Side-chain changes in a nanobody directed at the toxin HigB-2

HigB-2 is the toxin of a toxin–antitoxin system from Gammaproteobacteria. The site considered here spans a helix near its N terminus, neighboring strands and a C-terminal helix. The binder is a 120-residue nanobody.

Target sequence: MKFKTTSVFDKRIKKLLTEEEHTQMRQALADNPGFGVVMKNTGGVRKLRWAVGKKGKSGGARIIYYWHNAETENDEIYLLFAFLKKEQDNLTGKQKVELKKFIESEYKYEQDNE

Starting nanobody sequence: EVQLVESGGGLVQAGGSLRLSCAASGFTISFAVVTWYRQAPGKEREWVAAILFIGIPFYADSVKGRFTISRDNSKNTVYLQMNSLKPEDTAVYYCNVKSISRRVGAYDYWGQGTQVTVSS

Modelled complex:
């Protein structure tokens, strides 16, 4: 399982999760890449809910990622960004369309991709 | 020719506002993360704010509530609105544009920086 991250994910996740929580989250995804729920109209982008901290935190973290199931050892998880529930409840329809455009451009080379 | 040009810096008094611009030419900022950094003399470069291609912004705690990052794809430009400026905001501000696409090619471009000086 190969993990790829954006710079925003890397910066944000250090603030949201402890190192242990981050390691556990990545291990959970390595064991079950489909663990997050597919968000409608995003081309297959998933949202994983993950507990944060021990006390005083509510809502937990939301990990936004794409699992490219390549049928070979080339399976890839692209960790795109993360946020707290209180910072962002759900992506808007417009934001989901932009994610879909990115996923189609990056992984799904369609005929009209020009 | 690829260029990133920051502008909008200058001298202001504490409590004032500035708007920085980061304008790209020779490539589009689609599918990129745009990040503002700053560096004061003798200090390490500090991450300030970032904005995803879908418009979701992120901020360092030191600027949250005072700074607003935005993007205008029609102008291929990202802005940093800086309000309630403090002397500790004095630094050279750098714009970084980093591709999140492997199809368009990996790029990681930096501007030359723009000086912001906040007097007390």
């Amino acid at each position: 399982m190969k993990f790829k991250t954006t710079s925003v994910f890397d910066k944000r996740i250090k603030k949201l999760l402890t190192e242990e929580e981050h390691t556990q989250m990545r291990q959970a995804l390595a064991d079950n890449p489909g663990f997050g729920v597919v968000m409608k109209n995003t081309g297959g982008v998933r949202k994983l809910r993950w507990a944060v901290g021990k006390k005083g935190k509510s809502g937990g973290a939301r990990i936004i990622y794409y699992w490219h199931n390549a049928e070979t050892e080339n399976d890839e998880i692209y960790l795109l960004f993360a946020f707290l529930k209180k910072e962002q409840d759900n992506l808007t329809g417009k934001q989901k369309v932009e994610l879909k455009k990115f996923i189609e451009s990056e992984y799904k080379y369609e005929q009209d991709n020009e | 020719e690829v260029q990133l040009v920051e502008s909008g810096g200058g001298l202001v008094q504490a409590g004032g506002s500035l708007r920085l611009s980061c304008a790209a030419s020779g490539f589009t900022i689609s599918f990129a993360v745009v990040t503002w950094y700053r560096q004061a003399p003798g200090k390490e470069r500090e991450w300030v704010a970032a904005i995803l291609f879908i418009g979701i912004p992120f901020y360092a705690d030191s600027v949250k509530g005072r700074f607003t990052i935005s993007r205008d794809n029609s102008k291929n430009t990202v802005y940093l609105q800086m309000n309630s400026l403090k002397p500790e905001d004095t630094a050279v501000y750098y714009c970084n544009v980093k591709s999140i696409s492997r199809r368009v090619g990996a790029y990681d471009y930096w501007g030359q920086g723009t000086q912001v000086t906040v007097s007390s």

Residues are numbered sequentially along each chain, without an antibody numbering scheme. Initially, the binder's CDR1 and CDR2 loops cover target residues including V8, F81, L99 and F102, while CDR3 reaches target E76, Y78 and E106. All structures and outcomes described here are computed from models of the interface, and none is measured.

Relative to the starting design, I56L strengthens the predicted association with the target. In CDR2, isoleucine touches target F81 and Q95, whereas leucine keeps only F81. Elsewhere, binder T35 and W47 gain hydrogen bonds to target S7, so the benefit may be indirect. I56L is carried forward.

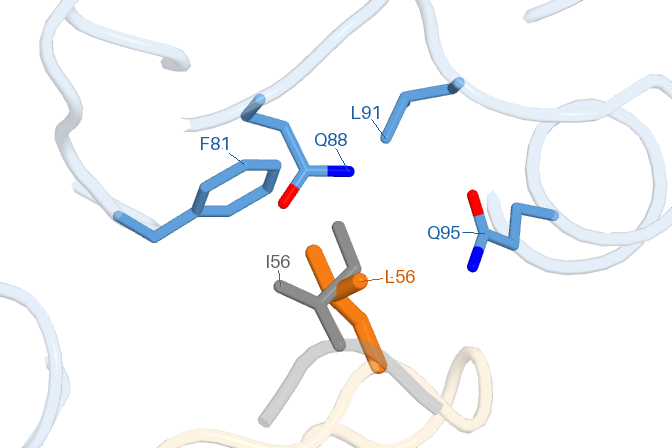
I56L beside target F81, Q88, L91 and Q95, with the old side chain in gray, the new one in orange and target residues in blue. Dashes in these pictures mark polar contacts in a single prediction; the text follows the consensus of the predictions, so the two can differ.

In the model, F31Y probably leaves the binder holding the target about as tightly as the best design so far. This CDR1 ring stays against target F102 but loses target S105. The added hydroxyl appears to offer nothing, and F31 stays.

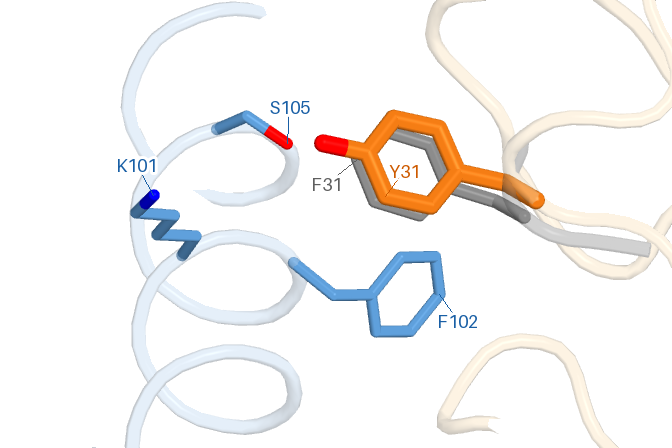
F31Y with target K101, F102 and S105.

Relative to the best design so far, V33D+K98H seems to leave modelled complex formation essentially unaffected. Binder position 33, in CDR1, moves its contact from target T6 to V8. In CDR3, histidine rests against target S7, giving up the lysine's hydrogen bond to the backbone of target T5. The changes could be individually neutral or could cancel, and the pair is not kept.

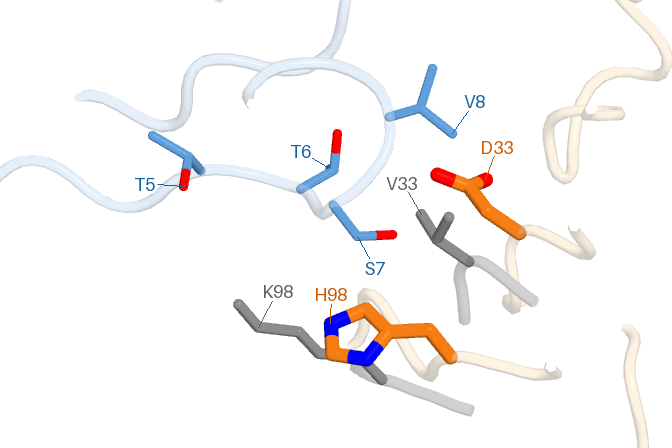
V33D+K98H with target T5, T6, S7 and V8.

The S101D+R103K change compromises predicted affinity. Binder S101, in CDR3, hydrogen-bonds to target E106, and aspartate instead puts a negative charge beside that carboxylate. Binder K103 forms a salt bridge to E106 but loses the arginine's contacts with target S105 and Y109, and the binder shifts. Repulsion is a plausible cause, although the two changes are not separated. Both are dropped.

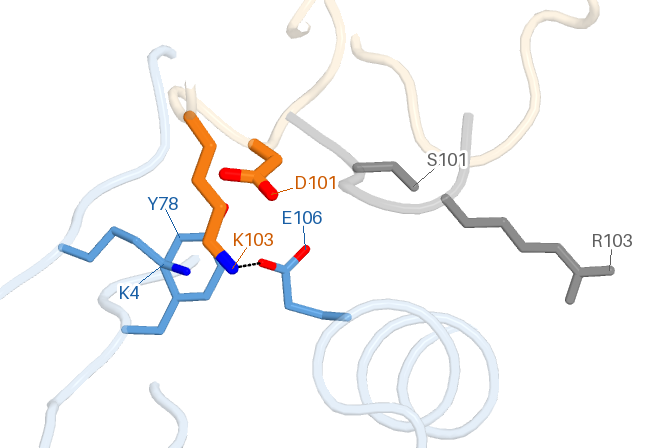
S101D+R103K near target K4, Y78 and E106, with the earlier binder superimposed on the new pose.

The V33D variant is expected to gain affinity over the best design so far. Aspartate again trades target T6 for V8, while binder I54, L56 and F58 pick up target F81, Q88 and R12, respectively, and the hydrogen bonds to target S7 disappear. Comparison with V33D+K98H suggests that histidine cancels the benefit in that pair. V33D joins I56L.

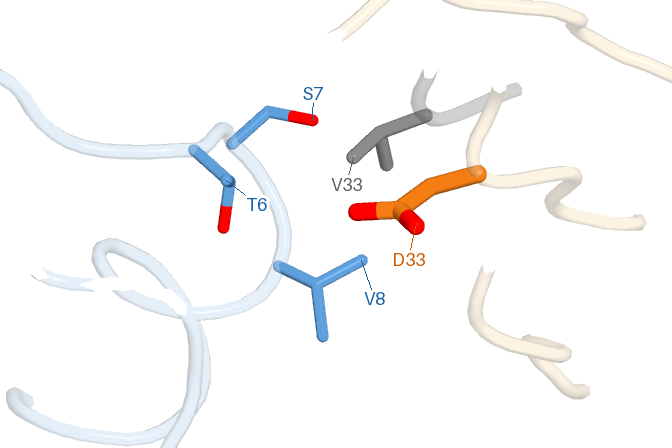
V33D with target T6, S7 and V8.

Relative to the best design so far, I100S+S101G greatly weakens the computed association. Binder I100 lies against target T6 and F102. Serine replaces that packing with hydrogen bonds to target K4, T5 and Y78, while glycine at 101 loses the bond to target E106. The new polar contacts apparently cannot repay these losses, and the pair is discarded.

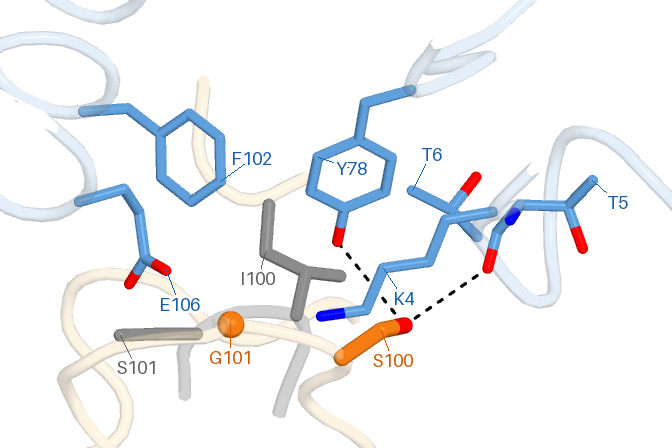
I100S+S101G with target K4, T5, T6, Y78, F102 and E106.

F58W probably leaves the nanobody binding less tightly, according to the prediction. In CDR2, phenylalanine contacts target V8, R12 and F83. Tryptophan keeps the latter two and reaches target A82 and E87, but leaves V8. The larger ring may fit less well despite its wider reach, so F58 stays.

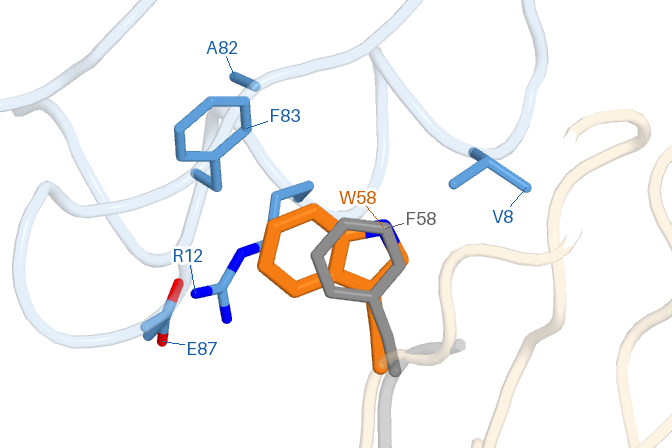
F58W with target V8, R12, A82, F83 and E87.

Against the best design so far, F31R seems to strongly disfavor complex formation in the model. Arginine gains a hydrogen bond to target S105 and a salt bridge to target E106, but gives up the ring's packing against target K101, F102 and S105. Given that tyrosine is tolerated, this helix face seems to prefer an aromatic partner. F31 is retained.

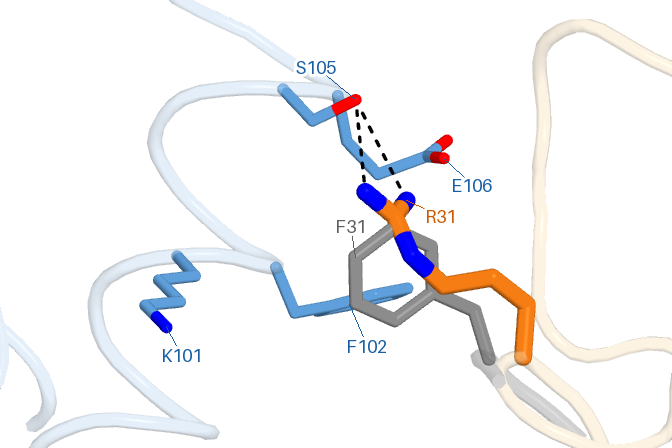
F31R with target K101, F102, S105 and E106.

The R102P+R103Y change severely compromises predicted affinity. Proline, which lacks both a charge and a backbone NH, loses the salt bridge to target E76 and the backbone hydrogen bond to target E106. Tyrosine abandons target S105, E106 and Y109, leaving both new CDR3 residues against target K4. Either change could dominate, and both arginines stay.

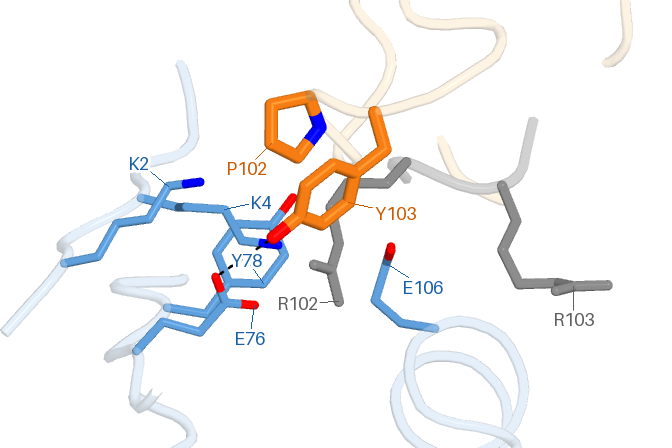
R102P+R103Y near target K4, E76, Y78 and E106, with the earlier binder superimposed on the new pose.

The S101G variant is expected to lose affinity. Without the serine hydroxyl, the hydrogen bond to target E106 disappears and the residue only grazes the target. The loss is smaller than for I100S+S101G, which implies that I100S adds a cost of its own. S101 stays.

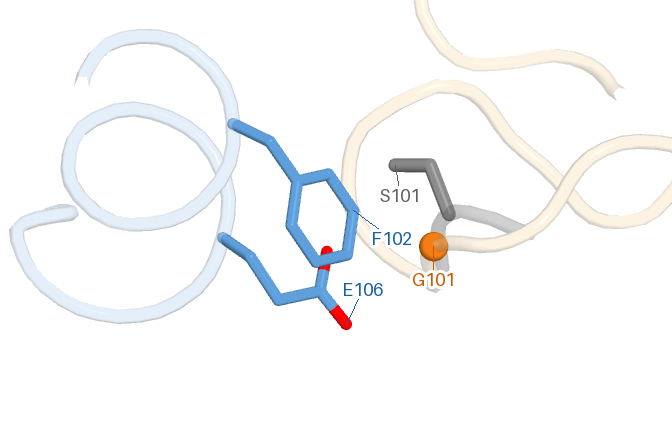
S101G with target F102 and E106.

Relative to the best design so far, T35F+I100V strengthens the predicted association. In CDR1, threonine hardly reaches target V8, whereas phenylalanine packs against it as binder D33 loses that contact. Valine keeps target F102 and the backbone hydrogen bond to target Y78, and trades packing against T6 for Y78. Better nonpolar fit at either position could explain the gain, and both changes are carried forward.

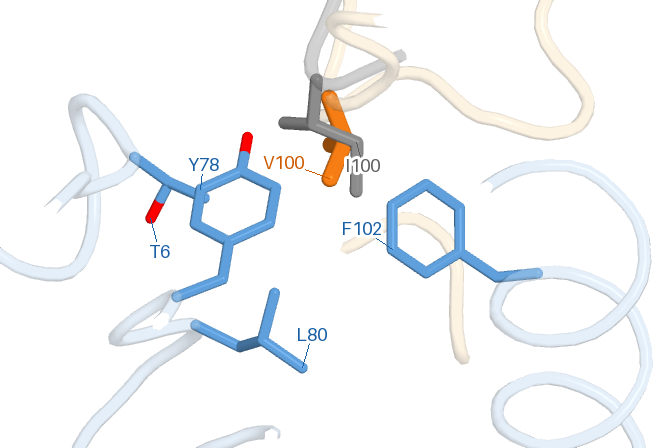
I100V with target T6, Y78, L80 and F102.

In the model, D33S probably leaves the nanobody binding far less tightly. Neither side chain has much contact with the target, so direct contacts do not explain the size of the loss. Binder V100 and R102 lose backbone hydrogen bonds to target Y78 and E106, which may point to an indirect effect on CDR3. D33 stays.

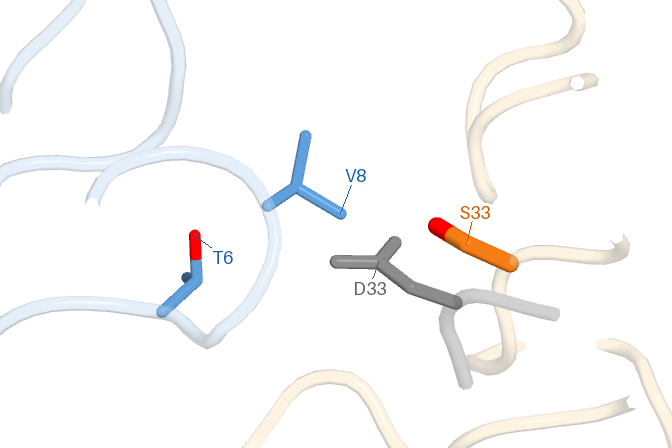
D33S with target T6 and V8.

Compared with the best design so far, S101Y seems to disfavor computed complex formation. Tyrosine loses the hydrogen bond to target E106 and finds little packing in return. Neighboring binder R103 gains a salt bridge to E106 but loses its hydrogen bonds and its contact with target Y109. A short hydroxyl side chain seems to suit this position, and S101 is retained.

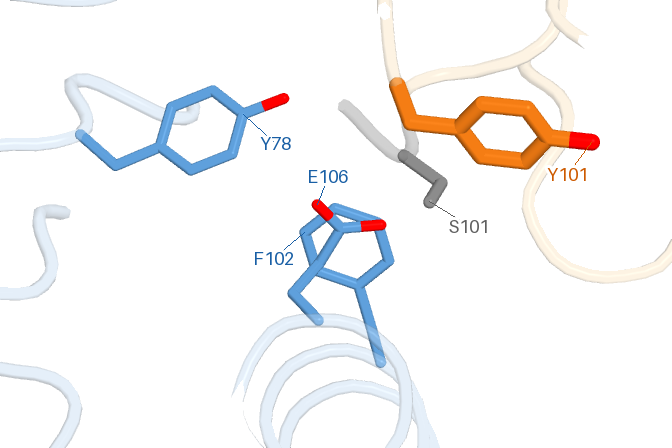
S101Y with target Y78, F102 and E106.

The F58V+R103Y change compromises predicted affinity. Valine makes no lasting contact where phenylalanine meets target V8, R12 and F83. Tyrosine still touches target E106, but loses target Y109 and the hydrogen bonds made by arginine. Both changes may contribute, and neither is kept.

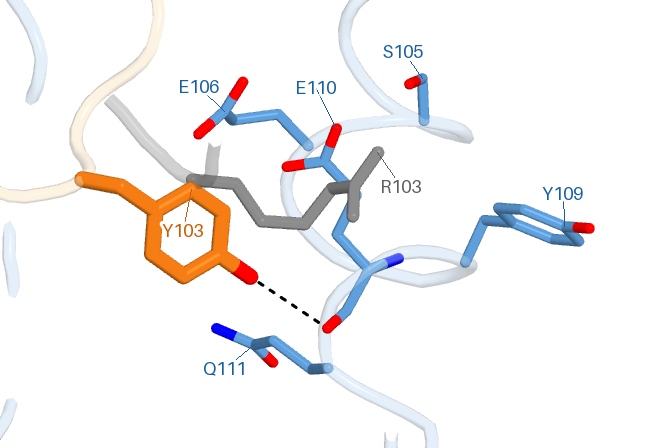
R103Y with target S105, E106, Y109, E110 and Q111.

The F53S variant is expected to lose much of its affinity. Binder F53, in CDR2, lies against target L99 and F102, a nonpolar surface that a small, polar serine would be unlikely to cover. The variant cannot be placed reliably on the target, so its contacts are unknown. F53 stays.

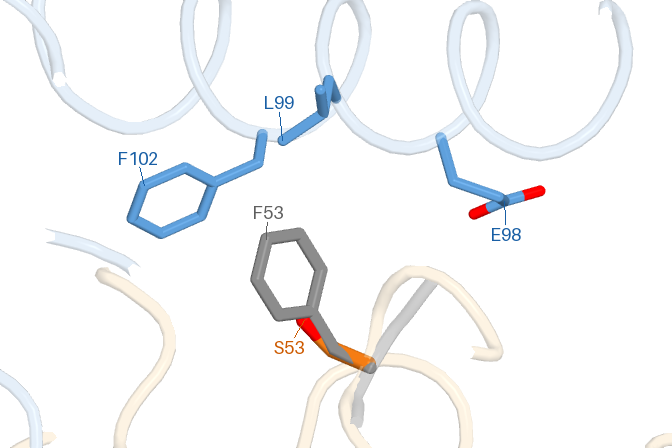
F53S near target E98, L99 and F102, with the variant superimposed on the earlier design's pose.

Relative to the best design so far, I54F+F58L strengthens the predicted association. Phenylalanine at 54 meets the same target residues as isoleucine (F81, L91, Q95, E98 and L99) and may fill that space more fully. Leucine at 58 touches target F81 in place of V8, R12 and F83, while binder F53 gains target L80. Neither change is tested alone, and both are kept.

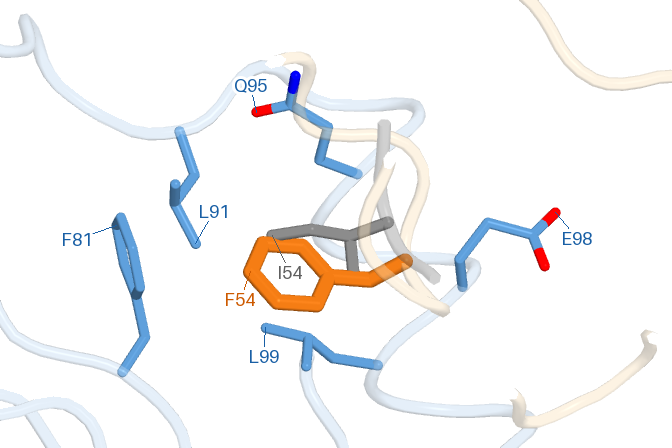
I54F with target F81, L91, Q95, E98 and L99.

The best design overall is V33D+T35F+I54F+I56L+F58L+I100V. It is predicted to bind far better than the starting nanobody, and its interface is modelled with confidence.

Final nanobody sequence: EVQLVESGGGLVQAGGSLRLSCAASGFTISFADVFWYRQAPGKEREWVAAILFFGLPLYADSVKGRFTISRDNSKNTVYLQMNSLKPEDTAVYYCNVKSVSRRVGAYDYWGQGTQVTVSS

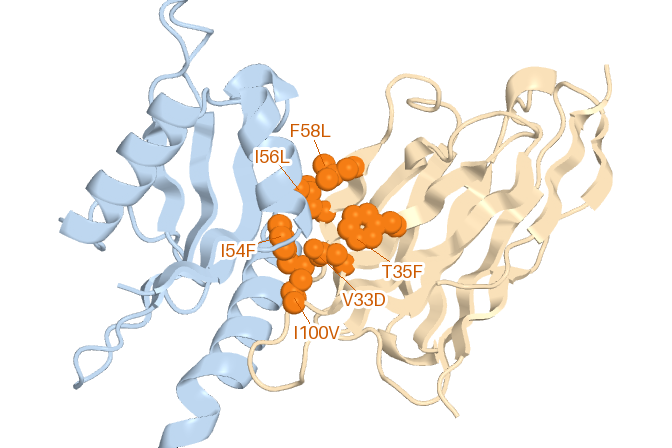
The final complex, with the target in pale blue, the binder in pale orange and side chains that differ from the start as orange spheres.

The predictions favor a binder that covers target V8, F81, L99 and F102 with nonpolar side chains. On the binder, this means aromatic rings at 31 and 53, leucines at 52 and 56, and the combinations F35 with V100 and F54 with L58, each supported only as a pair. Aspartate is preferred to valine or serine at 33, despite little direct contact. At the polar edge, the models favor binder S101 hydrogen-bonded to target E106, and arginines at 102 and 103 reaching target E76, E106 and Y109, although these arginines are varied only in paired changes. They disfavor exchanging nonpolar packing for polar side chains at binder 31, 53 or 100, enlarging 58 to tryptophan, and replacing S101 with glycine, a bulky ring or, probably, a negative charge.